The binder covered a patch of strands and loops on the cyclophilin-like domain-containing protein of Entomomonas moraniae, where aromatic side chains lay among charged and polar ones. The starting design was a helical minibinder of 94 residues that met this surface with its first and third helices.

Target sequence: MNNSEVRVRFTFNGKQAIAVLNDNPTTRSMLAQLPITLPFEDYSRTEKITYFPNKLSKQDAPAGHAASAGDITCYGPWGNLAIFYKSFPYSNGLIYMGKFESGFEELSRQGNKFDVTIELME

Starting binder sequence: NNNFLSEEEKERLREIENEVADLLQEMKEGEGIRENAEIIREILPEMNLEELKRLLREIAMYYDAAVAEGADPEAIEEIEELVKEALSLIKALQ

Predicted starting complex, target first:
Amino acid sequence: MNNSEVRVRFTFNGKQAIAVLNDNPTTRSMLAQLPITLPFEDYSRTEKITYFPNKLSKQDAPAGHAASAGDITCYGPWGNLAIFYKSFPYSNGLIYMGKFESGFEELSRQGNKFDVTIELME
Amino acid sequence: NNNFLSEEEKERLREIENEVADLLQEMKEGEGIRENAEIIREILPEMNLEELKRLLREIAMYYDAAVAEGADPEAIEEIEELVKEALSLIKALQ
Repeated sequence: MNNSEVRVRFTFNGKQAIAVLNDNPTTRSMLAQLPITLPFEDYSRTEKITYFPNKLSKQDAPAGHAASAGDITCYGPWGNLAIFYKSFPYSNGLIYMGKFESGFEELSRQGNKFDVTIELME
Repeated sequence: NNNFLSEEEKERLREIENEVADLLQEMKEGEGIRENAEIIREILPEMNLEELKRLLREIAMYYDAAVAEGADPEAIEEIEELVKEALSLIKALQ
């Protein structure tokens, strides 16, 4: 049975994107709060970000990560969710959680604020 | 509901973040290092606590990138000083 990969659906403005998440304390802390609808906003023309009701876990996280477009991350000091739509060199405190496998282009084109429903796929 | 900022005010704040990112990118590329640092230093005291936290993270990202890419040492030093200044301002407001 393949349980190492978890798929999550992001639904926004009648569109969807599918992400595949690694298994770590950070991703588990996100999954424990699904399903949920959250407002996303743009940050620095590099990321779409949101905050869960409970900050995402930093437990056992590596020191940092060099993000690629399509990466799903947590910025540890904020405990947020940050989806990169541009690549960026190594950043301390950035925790890799997974990446999109489909639909990312439409998500990256959303405006400065938009609502997303996030739910686990079976 | 604490949404006192108009959409125009929120857009203005995002414009500031984007301008700072552009200035930092130029510094990392070796262009206008001192001049851009001074512009950012003039921006920081005008920001509220939440804006400073967002700018601090942005400045820290560019510091890490400058180190990783082997940028001009003057750029690395100036960006590091901006991190420290943003931190100092945040501490003063907490």

All structures and outcomes here were computed from predictions of the interface, and none was measured. Substituted residues always belonged to the binder, and the partners they touched to the target.

Trial 1 put glutamine in place of Glu7, which formed a salt bridge from helix 1 to target Lys113, and glycine in place of Glu69, which rested on target Pro89 from helix 3. Predicted binding dropped, and the starting design remained the running best. Gln7 only grazed Lys113 and Gly69 had no lasting partner, so either loss could have been responsible.

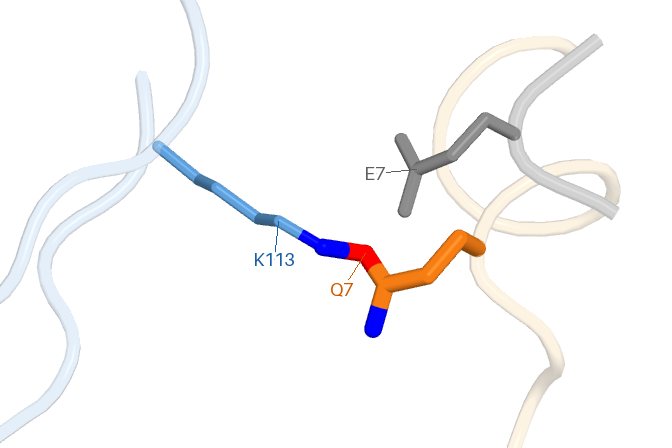
Glutamine in place of Glu7 near target Lys113, with the old side chain gray, the new one orange and the target blue. Dashes in these pictures mark polar contacts in a single prediction; only those that persist from model to model count as bonds in the text.

Trial 2 placed leucine in place of both Glu17, which brushed target Tyr43 and Ser44 from helix 1, and Glu58, which hydrogen-bonded to both from helix 3. The variant was predicted to enhance affinity and became the running best. Both leucines lay against Tyr43, and position 58 kept its backbone hydrogen bond there, though it lost Ser44 and binder Arg54 no longer leaned on Tyr43. Nonpolar side chains probably suited the aromatic ring better than carboxylates, which are costly to bury.

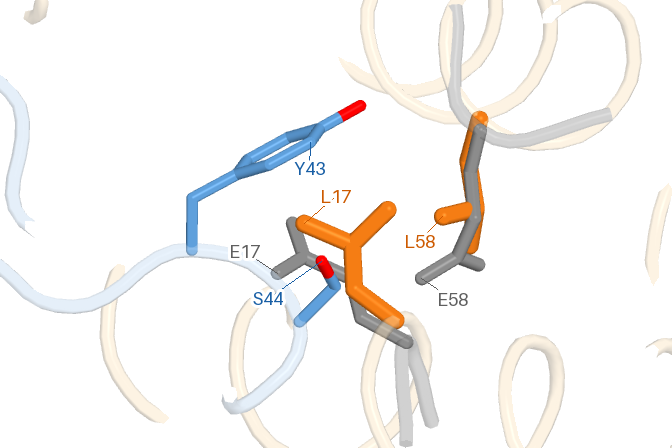
Leucine in place of Glu58 and Glu17, with target Tyr43 and Ser44.

Trial 3 introduced histidine in place of Leu58, on target Tyr43, and leucine in place of Tyr62, on target Phe88. With these installed, the model indicated a far inferior binder. No reliable complex emerged, perhaps because one nonpolar contact turned polar while the other lost its ring.

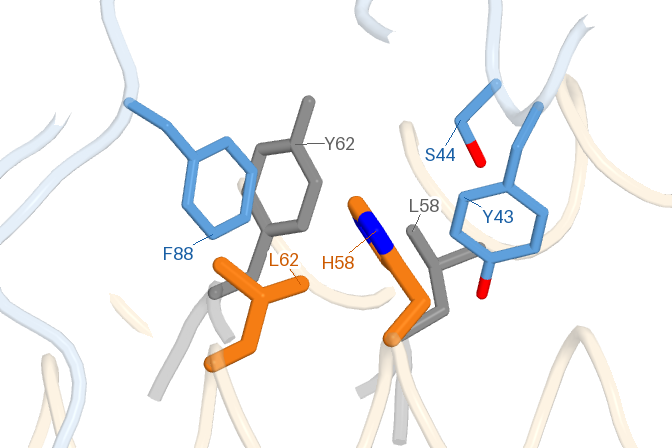
Histidine in place of Leu58 and leucine in place of Tyr62, with target Tyr43, Ser44 and Phe88.

Trial 4 combined serine in place of Arg14, methionine in place of Ala21 and lysine in place of Arg57. Arg14 had paired with target Glu41 and touched Asn112, Ala21 had grazed Ser44, and Arg57 had bridged to Glu47 while lying against Tyr43, Tyr75 and Trp78. Expected affinity decreased sharply, and the binder's placement became uncertain. Lysine keeps the charge but lacks arginine's flat guanidinium group, which may have mattered among those rings.

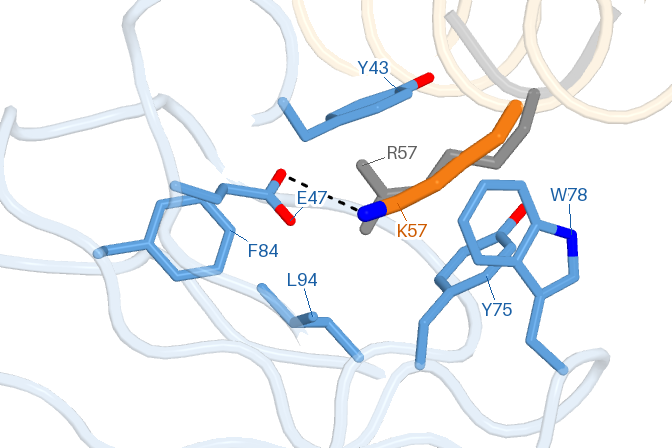
Lysine in place of Arg57, with target Tyr43, Glu47, Tyr75 and Trp78.

Trial 5 altered helix 3 with glutamine in place of Arg54, leucine in place of Arg57 and tyrosine in place of Glu69. The old residues had touched, respectively, target Tyr43 and Trp78, Glu47 and its aromatic neighbors, and Pro89. The modelled binder held the target far less firmly. It found no dependable position, plausibly in part because leucine cannot pair with Glu47.

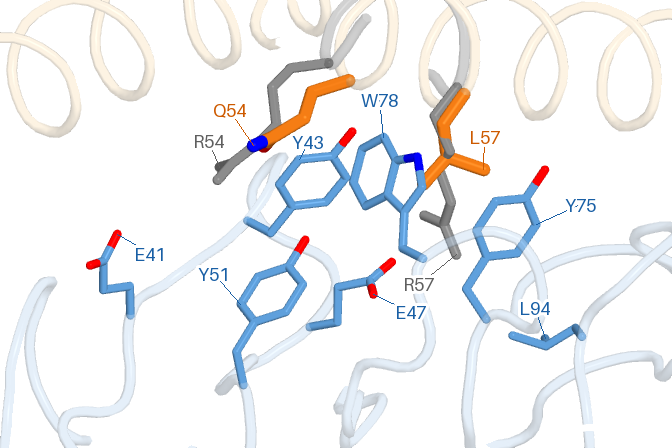
Leucine in place of Arg57 and glutamine in place of Arg54, with target Tyr43, Glu47 and Trp78.

Trial 6 used leucine in place of Asn1, a loop residue without a regular partner, and tyrosine in place of Leu17, on target Tyr43. Predicted binding dropped steeply. No trustworthy arrangement resulted, and the larger ring at position 17 may have crowded the interface.

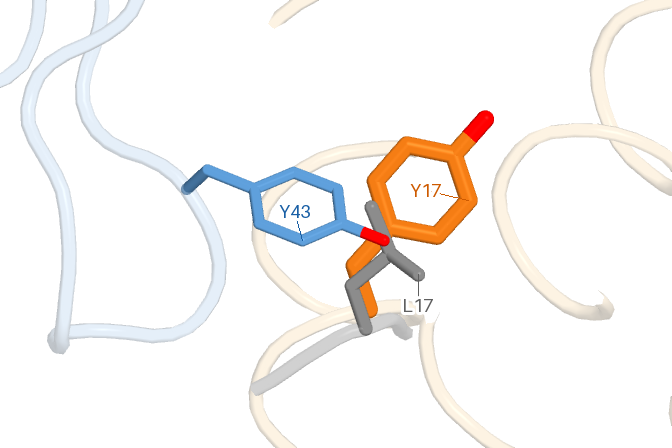
Tyrosine in place of Leu17, with target Tyr43.

Trial 7 put threonine in place of the unengaged Asn2, phenylalanine in place of Arg14, the partner of target Glu41 and Asn112, and leucine in place of Arg54, beside target Tyr43 and Trp78. The change was computed to reduce affinity. Thr2 hydrogen-bonded to Glu41, Phe14 met Asp42 and Asn112, and Leu54 touched both aromatics and kept the backbone bond. Binder Glu11 gained a hydrogen bond to Asn112, while binder Lys10 approached target Lys113. That repulsion and the lost salt bridge may have outweighed the gains.

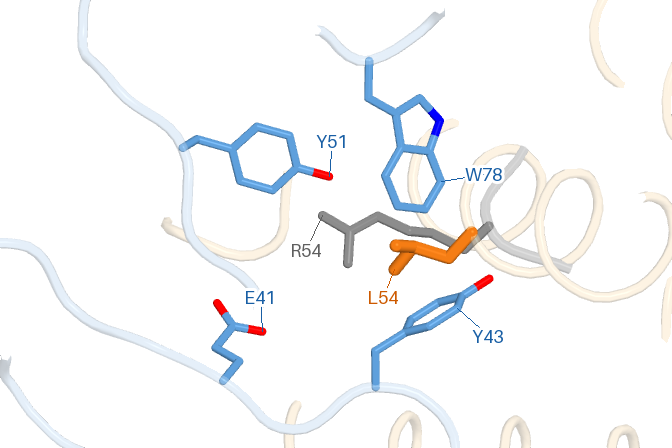
Leucine in place of Arg54, with target Glu41, Tyr43, Tyr51 and Trp78.

Trial 8 brought tyrosine in place of Asp22, salt-bridged to target Arg45, histidine in place of Lys53, at the edge of target Trp78, and leucine in place of Ala65, against target Phe88 and Pro89. The binder was predicted to prove far inferior. Its docking was unresolved, leaving the lost charge pair and crowding at position 65 as possible causes.

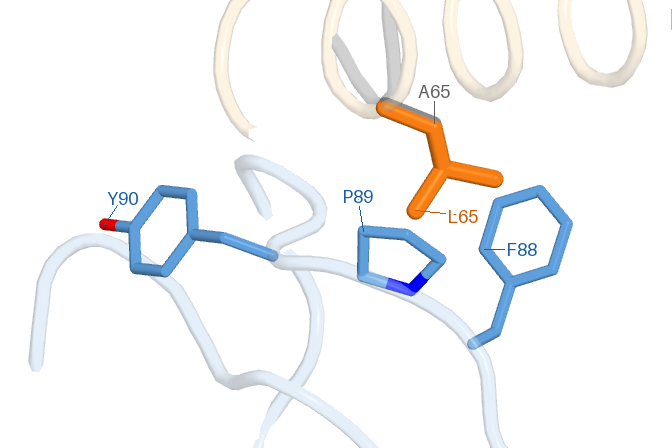
Leucine in place of Ala65, overlaid on the earlier pose, with target Phe88, Pro89 and Tyr90.

Trial 9 set glutamate in place of Lys10 in helix 1, aspartate in place of Gly32 in a loop and alanine in place of Glu77 in helix 4. None had consistently touched the target. Expected affinity increased, and all three substitutions passed into the running best. Glu10 took over the salt bridge to target Lys113 from binder Glu7, while the other two stayed unengaged. The charge reversal was a likely contributor, though it was not tested alone.

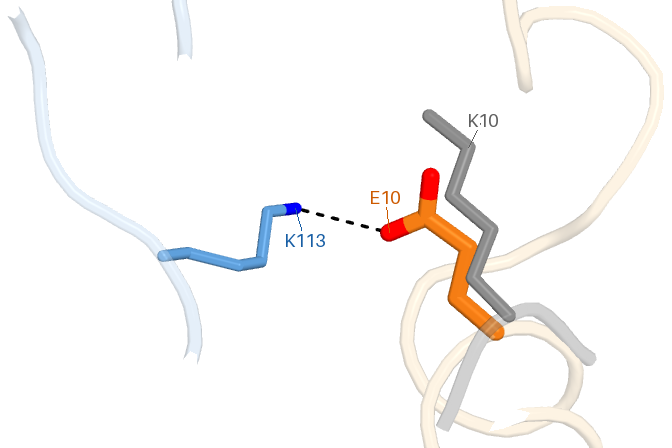
Glutamate in place of Lys10, with target Lys113.

Trial 10 joined arginine in place of Leu17, on target Tyr43, with leucine in place of both Arg54, then touching target Glu41, Tyr43 and Trp78, and Met61, on target Phe88. In the prediction, the binder held the target much less firmly and had no settled position. Leu54 had allowed a defined complex in trial 7, which cast some suspicion on the charge at 17 or the branching at 61.

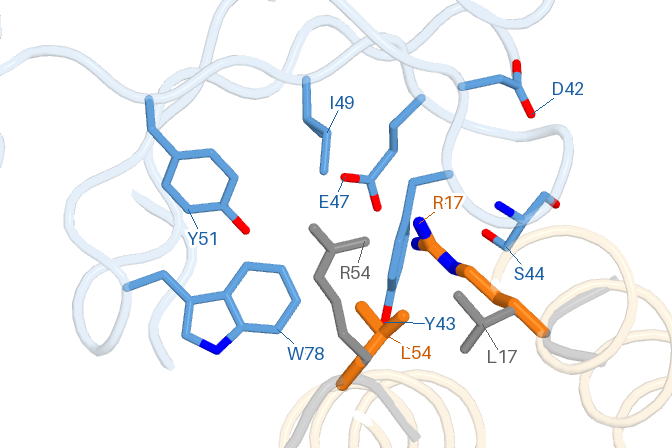
Leucine in place of Arg54 and arginine in place of Leu17, overlaid on the earlier pose, with target Tyr43, Ser44 and Trp78.

Trial 11 had glycine in place of Ala21, near target Ser44, glutamine in place of Arg57, between target Glu47 and the aromatics, and histidine in place of Met61, on target Phe88. Computed binding fell heavily. There was no credible complex to inspect, but glutamine cannot form the salt bridge and glycine may have loosened helix 1.

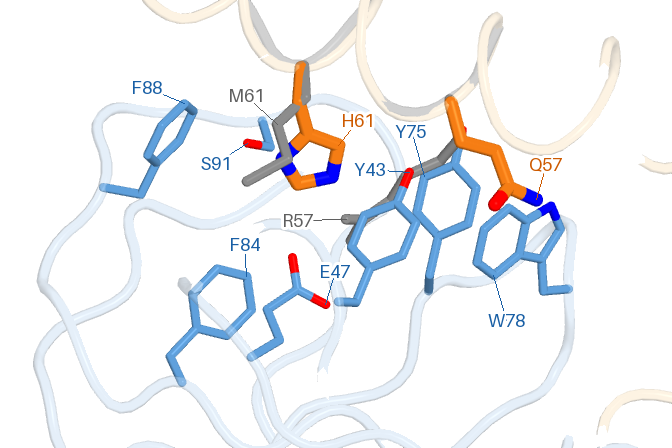
Glutamine in place of Arg57 and histidine in place of Met61, overlaid on the earlier pose, with target Glu47, Trp78 and Phe88.

Trial 12 paired serine in place of Leu5, a loop residue with no stable target contact, with glutamine in place of Arg14, the partner of target Glu41 and Asn112. The variant was predicted to be strongly affinity-reducing. Gln14 hydrogen-bonded to the backbone of target Asp42, and binder Met61 reached target Phe84. These apparently did not make up for the salt bridge, although losing Leu5 could also have disturbed the binder itself.

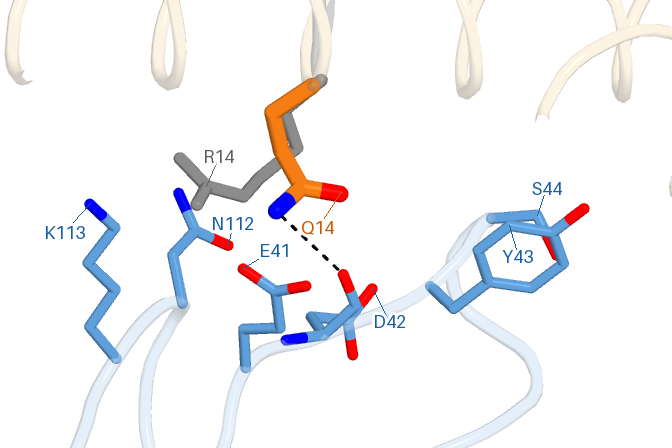
Glutamine in place of Arg14, with target Glu41, Asp42 and Asn112.

Trial 13 put phenylalanine in place of Leu58, on target Tyr43, and isoleucine in place of Tyr62, on target Phe88. With both installed, the design was modelled as a much poorer binder. It could not be placed reliably, suggesting that shape mattered here as well as hydrophobicity.

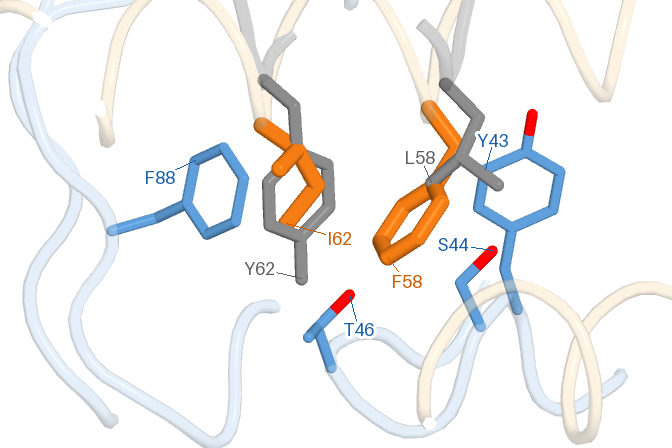
Phenylalanine in place of Leu58 and isoleucine in place of Tyr62, with target Tyr43 and Phe88.

Trial 14 introduced threonine in place of Ala21, which skimmed target Ser44, and alanine in place of Ser88, unengaged in helix 4. Predicted affinity increased, and this became the running best. Thr21 hydrogen-bonded to Ser44, while Ala88 found no partner. The small hydroxyl-bearing side chain probably helped by giving Ser44 a bond like the one lost in trial 2, though the substitutions were not separated.

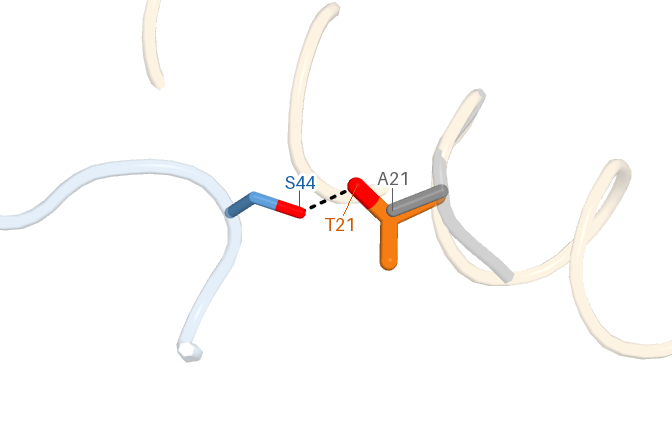
Threonine in place of Ala21, with target Ser44.

Trial 15 used alanine in place of Glu26 in helix 1 and arginine in place of Glu38 in helix 2, neither in regular contact with the target. The modelled binder held the target about as firmly, and the running best was unchanged. The new residues also stayed off the interface, which probably explained the indifference.

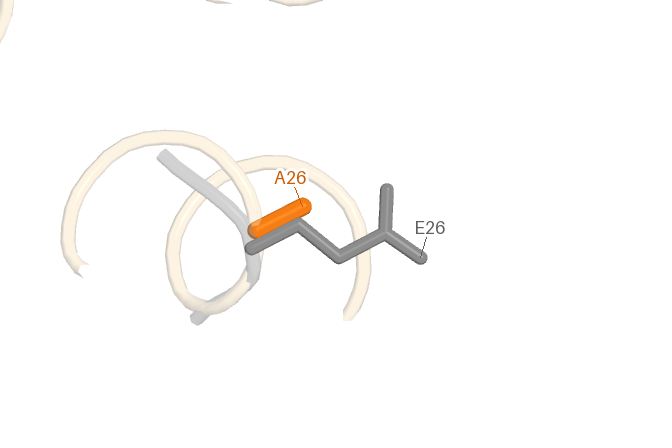
Alanine in place of Glu26, with no target residue near enough to draw.

Trial 16 combined phenylalanine in place of Leu58, which had a backbone hydrogen bond with target Tyr43, and glycine in place of Ala65, against target Phe88 and Pro89. Predicted binding dropped sharply, with no clear docking geometry. Bulk at 58 was again a suspect, but glycine also removed a contacting methyl group and may have weakened helix 3.

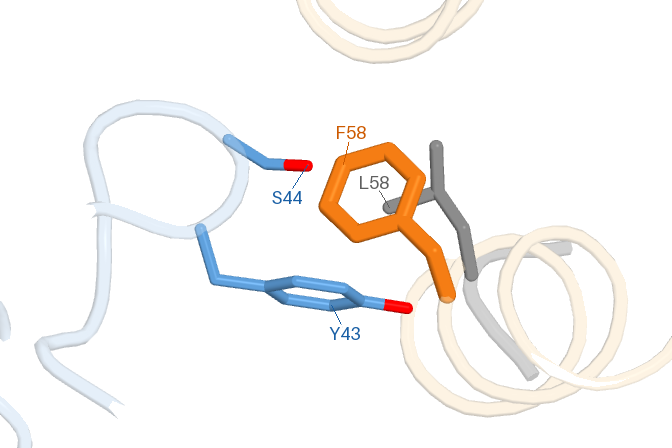
Phenylalanine in place of Leu58, with target Tyr43 and Ser44.

Trial 17 brought glutamate in place of Leu17, tyrosine in place of Arg54 and lysine in place of Met61, whose side chains had rested on target Tyr43, Trp78 and Phe88, respectively. The change was computed to reduce affinity greatly. The complex was poorly defined, possibly because two nonpolar contacts with rings had become charged.

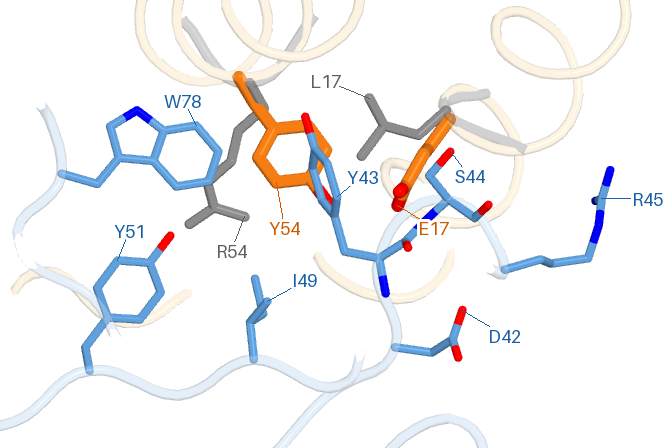
Tyrosine in place of Arg54 and glutamate in place of Leu17, overlaid on the earlier pose, with target Tyr43 and Trp78.

Trial 18 set isoleucine in place of Arg54, beside target Tyr43 and Trp78, alanine in place of Asp64, which touched target Ser91 and hydrogen-bonded to Asn92, and arginine in place of Glu69, on target Pro89. The prediction was of a far inferior binder, with no convincing placement. Losing the aspartate's bonds to that loop was one plausible cause.

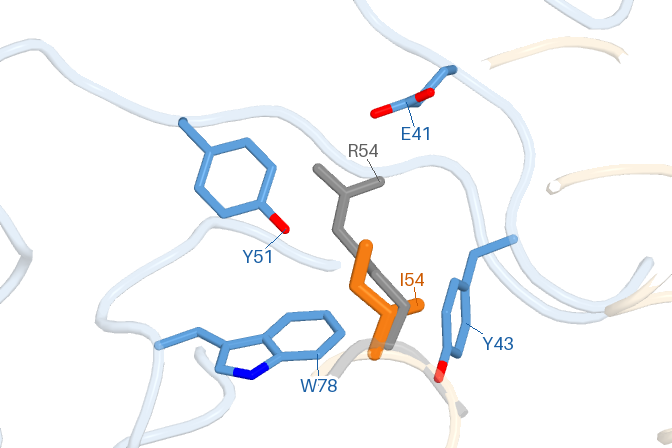
Isoleucine in place of Arg54, overlaid on the earlier pose, with target Glu41, Tyr43 and Trp78.

Trial 19 put methionine in place of Arg14 and glutamine in place of Asp22, the salt-bridge partners of target Glu41 and Arg45. Expected affinity decreased steeply, and the binder's position was uncertain. Removing both charge pairs may have unmoored helix 1.

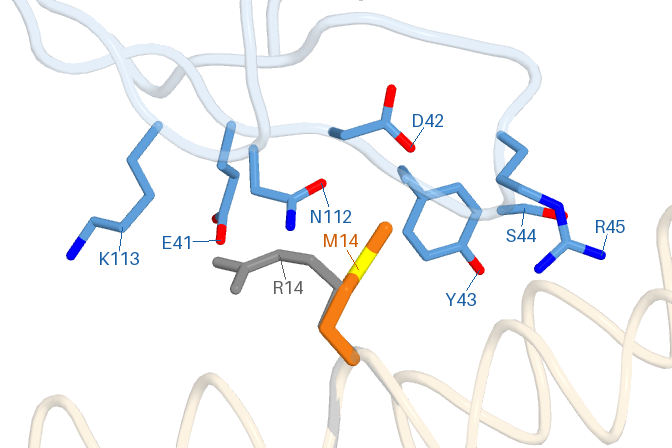
Methionine in place of Arg14, overlaid on the earlier pose, with target Glu41, Arg45 and Asn112.

The best design overall came from trial 14 and was predicted to bind far better than the start, in a confidently modelled complex. It carried Glu10, Leu17, Thr21, Asp32, Leu58, Ala77 and Ala88.

Final binder sequence: NNNFLSEEEEERLREILNEVTDLLQEMKEGEDIRENAEIIREILPEMNLEELKRLLRLIAMYYDAAVAEGADPEAIAEIEELVKEALALIKALQ

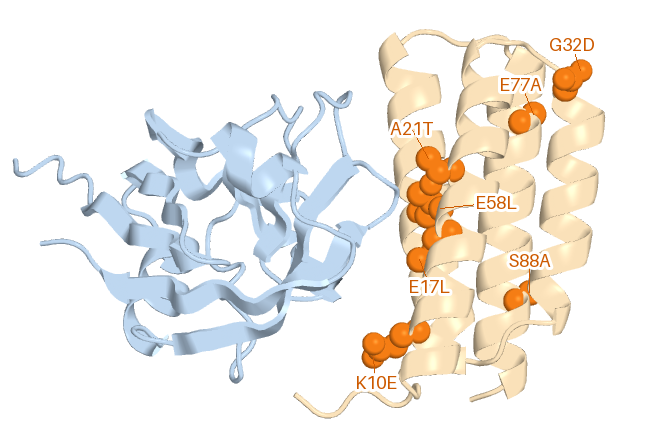
The whole final complex, with the target pale blue, the binder pale orange and side chains that differ from the start as orange spheres.

Because substitutions always came in groups, preferences at single positions remained inferences. Along binder helix 1, the predictions favored complementary charges: Glu10 for target Lys113, despite the like charge of target Glu41 nearby, Arg14 for Glu41, and Asp22 for Arg45. Between these, they favored leucine at 17 against target Tyr43 and a small hydrogen-bonding residue at 21 for target Ser44.

Along helix 3, they favored Arg57 between target Glu47 and the aromatic cluster, Arg54 on Trp78, and leucine at 58, although only its backbone bond with Tyr43 persisted in the final model. Binder Met61, Tyr62, a small Ala65 and Glu69 covered target Phe88 and Pro89, while Asp64 supplied hydrogen bonds to target Asn92. The predictions disfavored designs that gave up salt bridges without replacement, put charge at 17 or 61, placed rings at 17 or 58, or brought glycine into the contacting helices.